# A nanobody against a Hydrogenophaga DUF306 protein

The target was a DUF306 domain-containing protein from Hydrogenophaga, possibly represented here by a single domain. Every structure and every effect on binding described below was predicted by computation, and none was measured.

Target sequence: MTRPLNLRRRHVLLALPLTAAGCAGLSAAPAPVLVGTEWRLESLGGKDLPASSQASLTFPESGRVAGNASCNRFFGTYTQTGQKLSFSQMGSTRMACIGPAAEQETRYLAALQKATGFEVDGGRLILRLSGQEPPLRFSRVR

Starting nanobody, numbered sequentially rather than by an antibody scheme: QVQLQESGGGLVQAGGSLRLSCAASGSIDPGLPMGWYRQAPGKQREFVAISYTKELLYAGSVKGRFTISRDNAKNTVYLQMNSLEPEDTAVYYCNVVSSTKEYWGQGTQVTVSA

Co-folded model of the target and the binder:
Amino acid sequence: MTRPLNLRRRHVLLALPLTAAGCAGLSAAPAPVLVGTEWRLESLGGKDLPASSQASLTFPESGRVAGNASCNRFFGTYTQTGQKLSFSQMGSTRMACIGPAAEQETRYLAALQKATGFEVDGGRLILRLSGQEPPLRFSRVR
Amino acid sequence: QVQLQESGGGLVQAGGSLRLSCAASGSIDPGLPMGWYRQAPGKQREFVAISYTKELLYAGSVKGRFTISRDNAKNTVYLQMNSLEPEDTAVYYCNVVSSTKEYWGQGTQVTVSA
Repeated sequence: MTRPLNLRRRHVLLALPLTAAGCAGLSAAPAPVLVGTEWRLESLGGKDLPASSQASLTFPESGRVAGNASCNRFFGTYTQTGQKLSFSQMGSTRMACIGPAAEQETRYLAALQKATGFEVDGGRLILRLSGQEPPLRFSRVR
Repeated sequence: QVQLQESGGGLVQAGGSLRLSCAASGSIDPGLPMGWYRQAPGKQREFVAISYTKELLYAGSVKGRFTISRDNAKNTVYLQMNSLEPEDTAVYYCNVVSSTKEYWGQGTQVTVSA
């Protein structure tokens, strides 16, 4: 009659590692530099845009943002702290705009107002939006 | 609070040149977009040129013929219009765009005769 071995897990309290003090000496990675970059919008509302779409996002100088909203150019300011990012309300050119491009322009500008942070990964920019909204995804133009 | 005054319009023969000026009264952020629009009779107002930071943008129909420039110390934007064509006939409006407001001038007439 073989006896089953029931090992109790009594060595619950391992290690007493109280030393997390070394983390204070690490430098945070520099925030990605946005100034001088230009991006083409690839995804809006979780749907890919056609390659012919001209919607864009540019960072012409520190604290300044611009781009093509589909019909009109837009202009504004941004604030950045690390990977946190937010945009001012945008001003825009006032050209007549109808049809799908007008709808896309409205949705794109509204989405930009919801930006809370960003990530840059090689040739990709991802803007995280507030709420449960799909992120804006961009490819690098320059 | 901001007022825009255009000047420099007039009558010119095709192939000629004009220089428009737009002076802004009041204090404006020199980083705001300033630019020019035009409206021909019976047409929608259309974009001509805008200056924002180091970026200069032109409508395709005027690129290479028109040059926008800006003197932030004078709160003034300029439009040099060369090689004018009859299709350039319009009222030209100065514009400043802020995040909450757009400011427009009263317009200056440009008439290009054949």

The starting design sat across strands and neighbouring loops of the target. Binder residues P33 in CDR1 and I50 and Y52 in CDR2 gathered around target F75. Also in CDR2, T53 lay against target E61 and R64, while E55 and L57 met target R73. Framework residues Y37 and F47 rested on the target loop running from T93 to M95. In CDR3, V97 and S99 touched target G91 and Q89, and E102 formed a salt bridge with target R94.

## CDR2 and the target strands

The first variant, Y52F, was predicted to weaken binding. Binder Y52 had lain against target R64, A66 and F75 and hydrogen-bonded to the backbone of V65 and G76. Phenylalanine keeps the ring but lacks the hydroxyl, and the variant could not be placed with confidence. A ring in this spot may have needed its polar tip to satisfy the nearby backbone. The starting design remained the current lead.

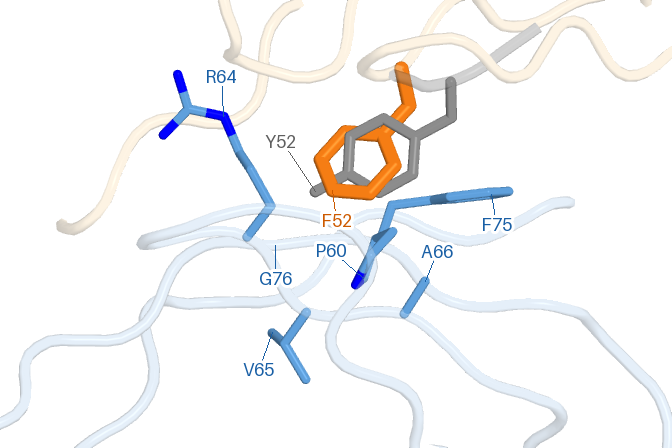
Y52F near target R64, V65, A66, F75 and G76, with the old side chain gray, the new one orange and target residues blue. In every panel, a dashed line is a polar contact in that particular model; the description keeps to bonds found in a majority of the models.

With G31A and T53V together, predicted binding improved. Binder position 31 only grazed target R64 before and after. Valine, which has a methyl where threonine has a hydroxyl, kept the contacts with target E61 and R64 and added P60. A nonpolar side chain plausibly suited the proline ring, although the two replacements were not separated. Elsewhere, binder F47 reached target R73 and E102 lost its salt bridge. This variant became the current lead.

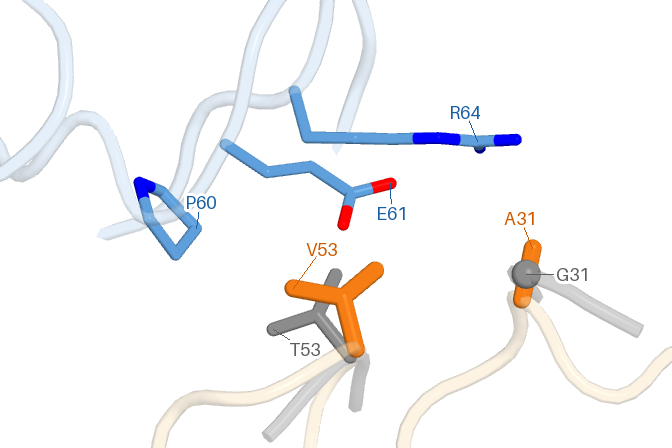
T53V and G31A beside target P60, E61 and R64.

Pairing Y52F with E102D greatly reduced predicted binding, and no reliable pose emerged. Binder Y52 again gave up its hydroxyl. E102 had lain along target T93 and R94, hydrogen-bonding to the R94 backbone, and the shorter aspartate may have fallen short of that loop. Since Y52F had already been unfavorable alone, the aspartate's share was uncertain.

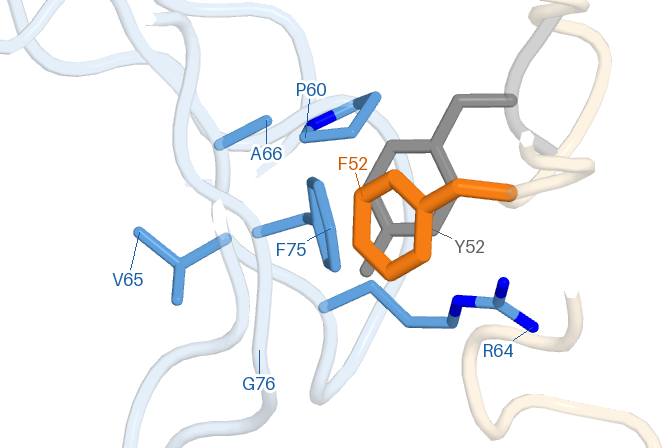
Y52F among target P60, R64, V65, A66, F75 and G76.

A31L, E55K and L57R, made together, were predicted to weaken binding severely. In the current lead, binder A31 and L57 had only brushed target R64 and R73, respectively, while E55 touched P60 and paired with R142. The variant had no dependable pose. Removing an acid and adding two positive side chains near target arginines probably caused repulsion, though the bulkier leucine could also have contributed.

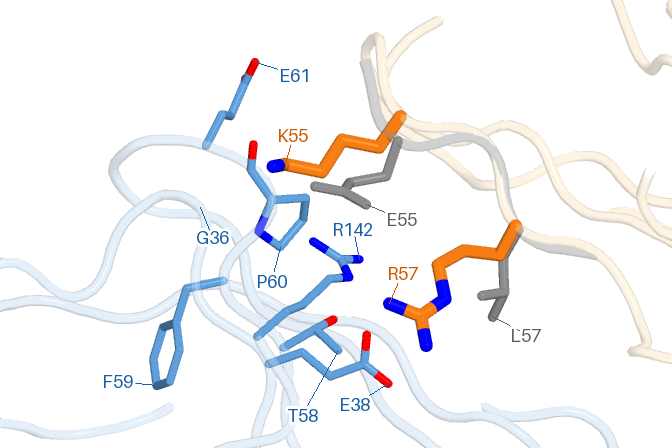
E55K and L57R, with the variant laid onto the earlier design's pose, near target E38, P60, E61 and R142.

The combination of I50R and V53I also brought a large drop in predicted binding, leaving the placement uncertain. Binder I50 had rested on target F75, and V53 on P60, E61 and R64. Arginine put a long, charged side chain into a hydrophobic contact and seemed the likelier cause, but the extra carbon at position 53 was not tested alone.

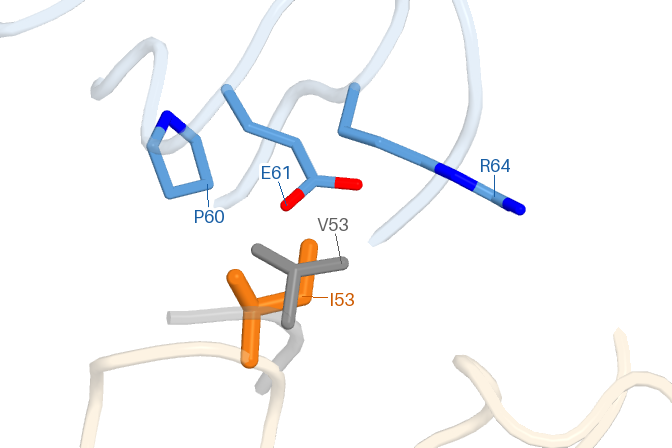
V53I beside target P60, E61 and R64.

## The CDR1 edge

L32D improved predicted binding and was carried into the current lead. Neither leucine nor aspartate at this binder position made a persistent target contact, so direct contacts did not explain the gain. The differences lay elsewhere: binder V97 reached target T93, T100 reached Q89, and E102 exchanged its backbone hydrogen bond for a salt bridge with R94. Added negative charge may have suited this arginine-rich face, or the loop may have settled differently.

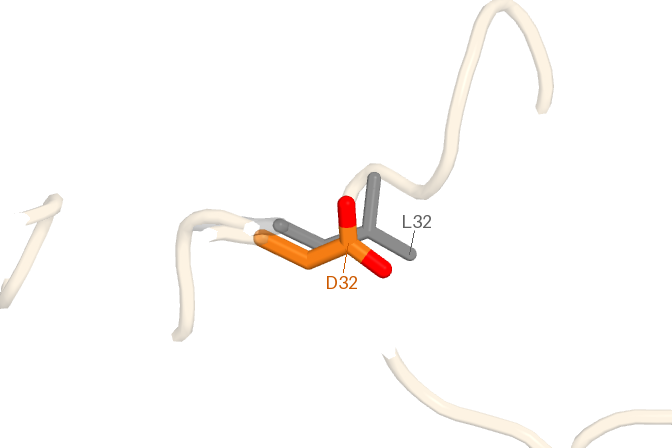
L32D, with no target residue close enough to be drawn.

## CDR2 and CDR3 around target R73 and F75

Predicted binding was essentially unchanged by L57F with V97F. Binder F57 lay against target R73, which leucine had scarcely reached, and an aromatic face is a good partner for arginine's flat, charged end. F97 kept valine's contacts with target F75 and G91 but not T93.

The pose also shifted. Binder D29 and D32 formed salt bridges with target R64, and A31 settled against it, while framework Y37 and R45 left target M95 and F47 left R73. Gains and losses apparently balanced, and the current lead was retained.

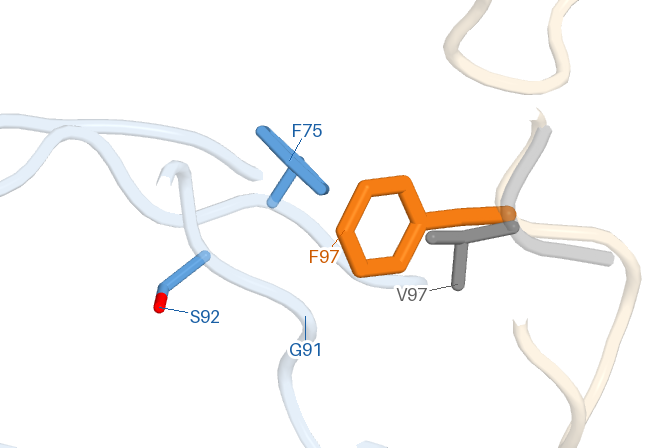
V97F near target F75, G91 and S92, with the old binder laid onto the new pose.

A variant combining A31S with L57F and V97F likewise left predicted binding about level with the current lead. Binder S31 hydrogen-bonded to target E61 and lay against R64, which alanine had only grazed in the lead. The phenylalanines made the same contacts as in the preceding variant, and the pose shifted with similar gains and losses. The serine's hydrogen bond brought no evident benefit, perhaps because it merely replaced one to water. None of these replacements was kept.

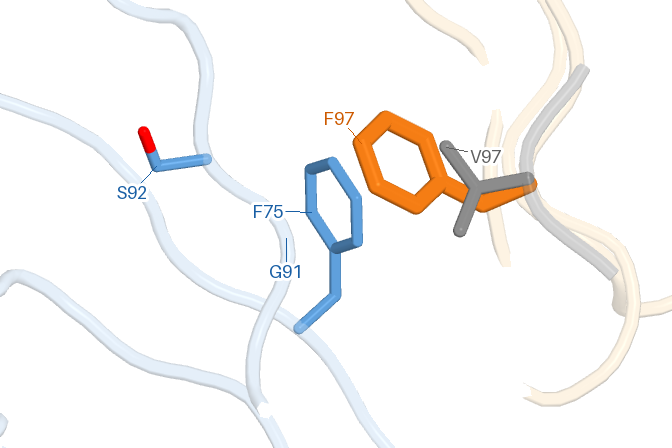
V97F beside target F75, G91 and S92, with the old binder superimposed on the new pose.

Y52I together with L57F was predicted to strengthen binding, and this variant became the current lead. Binder I52 kept the contact with target F75 but gave up tyrosine's backbone hydrogen bonds and its contacts with P60, R64 and A66. F57 again lay on target R73. The pose shifted, bringing binder D29 and A31 to target R64, though D29 also came near the like-charged E61. Framework contacts with target M95 and R73 were lost.

The tyrosine's hydrogen bonds were therefore dispensable in this setting. Unlike phenylalanine, a compact isoleucine may have suited the shifted pose by covering F75 without pushing a nonpolar ring toward the target backbone. Its contribution was not isolated from that of F57.

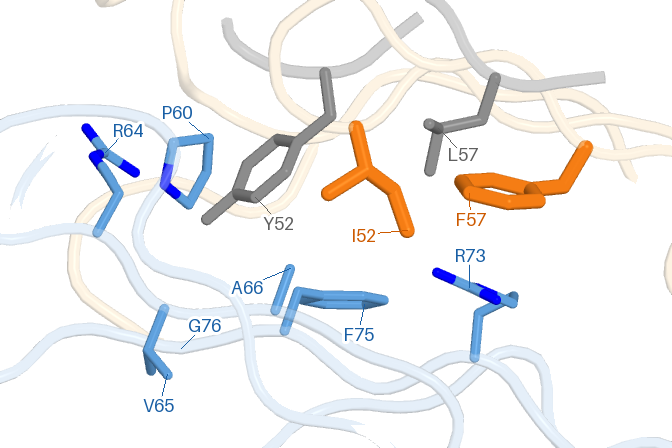
Y52I and L57F near target R64, A66, R73 and F75.

## CDR1 and its neighbours at target R64 and F75

D32Y sharply reduced predicted binding. By now binder D32 formed a salt bridge with target R64, and with tyrosine in its place no trustworthy pose was found. Lost charge, added bulk or both could have been responsible. The result agreed with the earlier preference for aspartate over leucine.

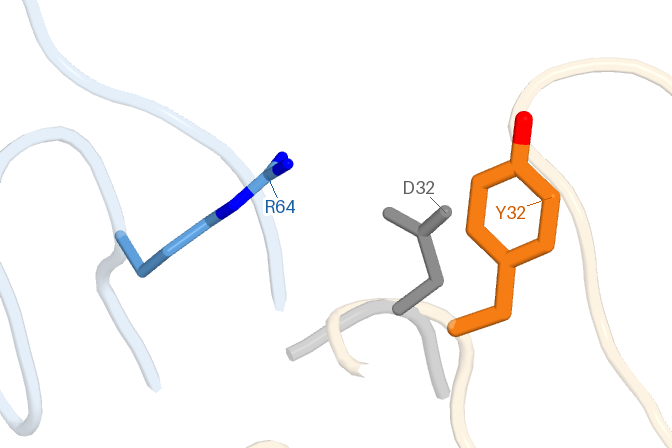
D32Y next to target R64.

The aromatic replacements P33F, V53Y and V97F were together predicted to weaken binding greatly, and the complex could not be modelled with confidence. Binder P33 and V97 had both touched target F75, while V53 lay on P60 and E61. The larger rings may have crowded these sites. V97F had been tolerated in earlier combinations, which cast more suspicion on the other two.

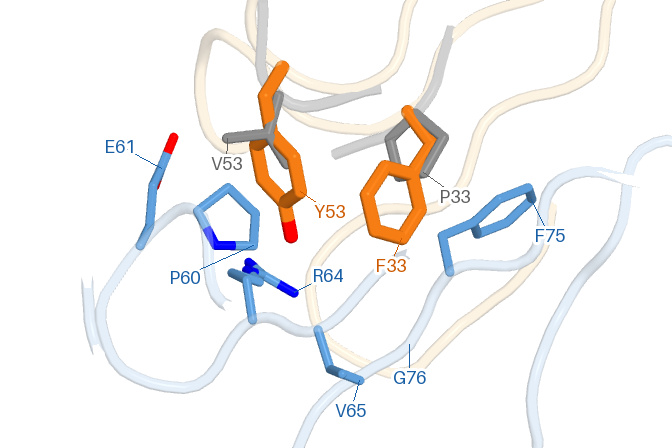
V53Y and P33F near target P60, E61, R64 and F75.

Predicted binding fell steeply with D32G and I52V, again without a credible pose. Glycine removed the binder carboxylate that had paired with target R64 and probably made CDR1 more flexible. Valine shortened the side chain resting on target F75. Either change could have loosened the interface.

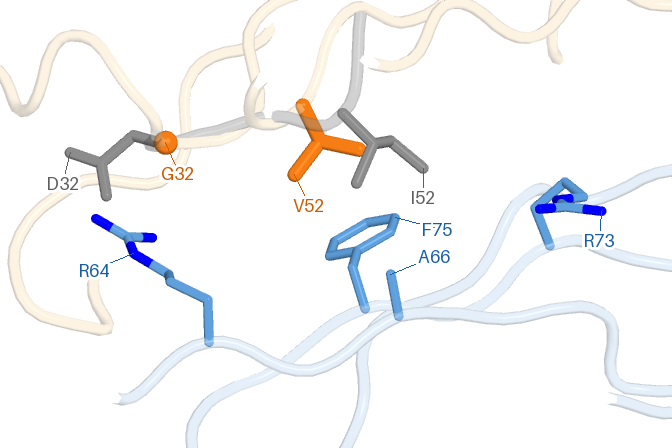
I52V and D32G near target R64, A66, R73 and F75.

For A31S, P33L and I52Y combined, predicted binding was much reduced. The contacts did not explain this. Binder S31 kept alanine's contact with target R64 and added a hydrogen bond to E61, L33 still touched F75, and Y52 kept F75 while regaining R64, A66 and a backbone hydrogen bond to G76. Losing proline's constraint on the loop, or returning tyrosine to the shifted interface, may have carried a cost.

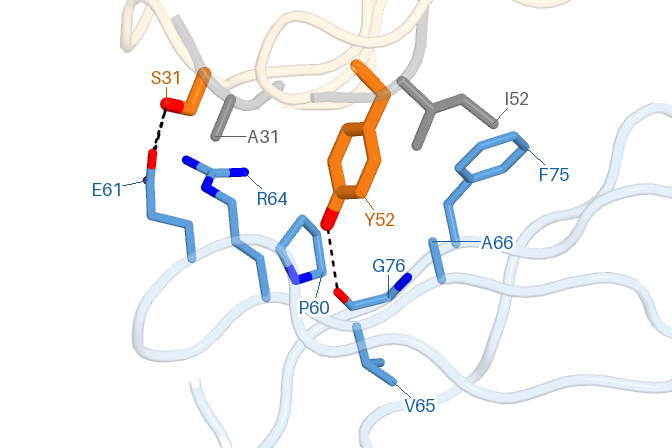
I52Y and A31S near target E61, R64, A66, F75 and G76.

D29E, V97F and S98T jointly improved predicted binding and all entered the current lead. Binder E29 kept the salt bridge with target R64 without aspartate's close approach to E61, so the longer side chain may have eased repulsion. F97 touched target G91 as well as F75, while position 98 made no lasting contact before or after. No single replacement could be credited, particularly as V97F had appeared in neutral and unfavorable combinations.

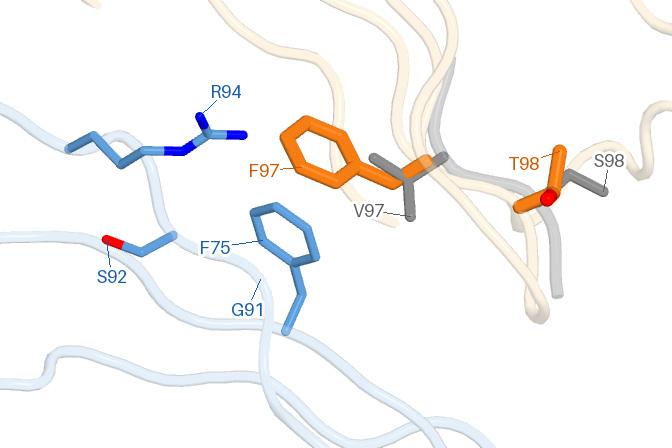
V97F and S98T near target F75, G91, S92 and R94.

On its own, P33L was predicted to weaken binding drastically. Binder P33 had rested on target F75, and the leucine variant had no convincing pose. Proline probably supplied both a compact contact and a constrained backbone beside D32. This fitted the large predicted losses in both earlier variants that replaced it, and the current lead was kept.

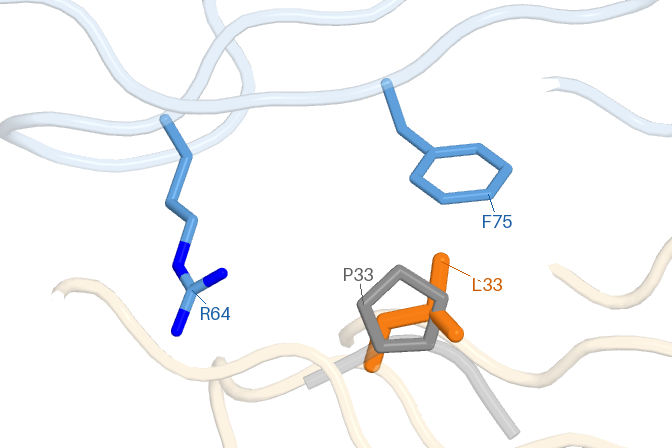
P33L near target R64 and F75.

## The assembled interface

The best design overall carried D29E, G31A, L32D, Y52I, T53V, L57F, V97F and S98T. Its predicted binding was far better than that of the start, and its interface was modelled with confidence.

Final sequence: QVQLQESGGGLVQAGGSLRLSCAASGSIEPADPMGWYRQAPGKQREFVAISIVKELFYAGSVKGRFTISRDNAKNTVYLQMNSLEPEDTAVYYCNVFTSTKEYWGQGTQVTVSA

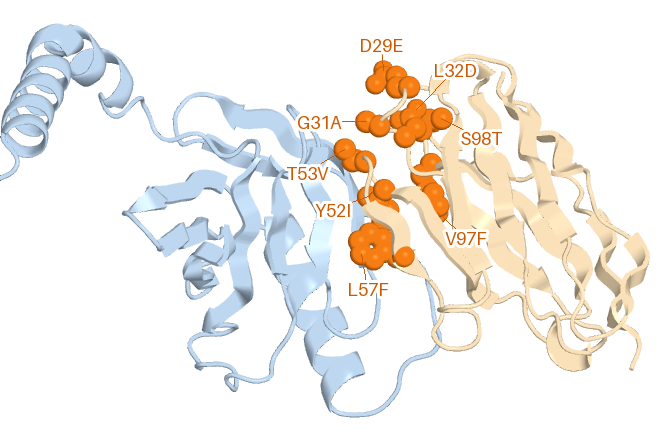
The whole final complex, with the target pale blue, the binder pale orange and side chains that differ from the start as orange spheres.

The predictions favored a hydrophobic cluster around target F75, made of binder P33, I50, I52 and F97. Beside it, they favored acids at binder positions 29 and 32 to pair with target R64, which also received a backbone hydrogen bond from A31. A compact V53 covered target P60 and E61, and aromatic F57 lay on R73. At the target's T93 to M95 loop, binder Y37 hydrogen-bonded to the T93 backbone, F47 touched T93 and M95, and E102 paired with R94. Several of these preferences rested only on combined replacements.

The clearest changes to avoid, according to the predictions, were replacing P33, putting a bulky neutral residue at position 32, and placing phenylalanine at position 52 in the original pose. Variants with new positive charges in CDR2, larger residues at position 53, or shortened side chains at 52 or 102 also fared poorly, though always alongside other replacements. Overall, the models favored close nonpolar packing on F75, bordered by acidic side chains able to reach the target's arginines.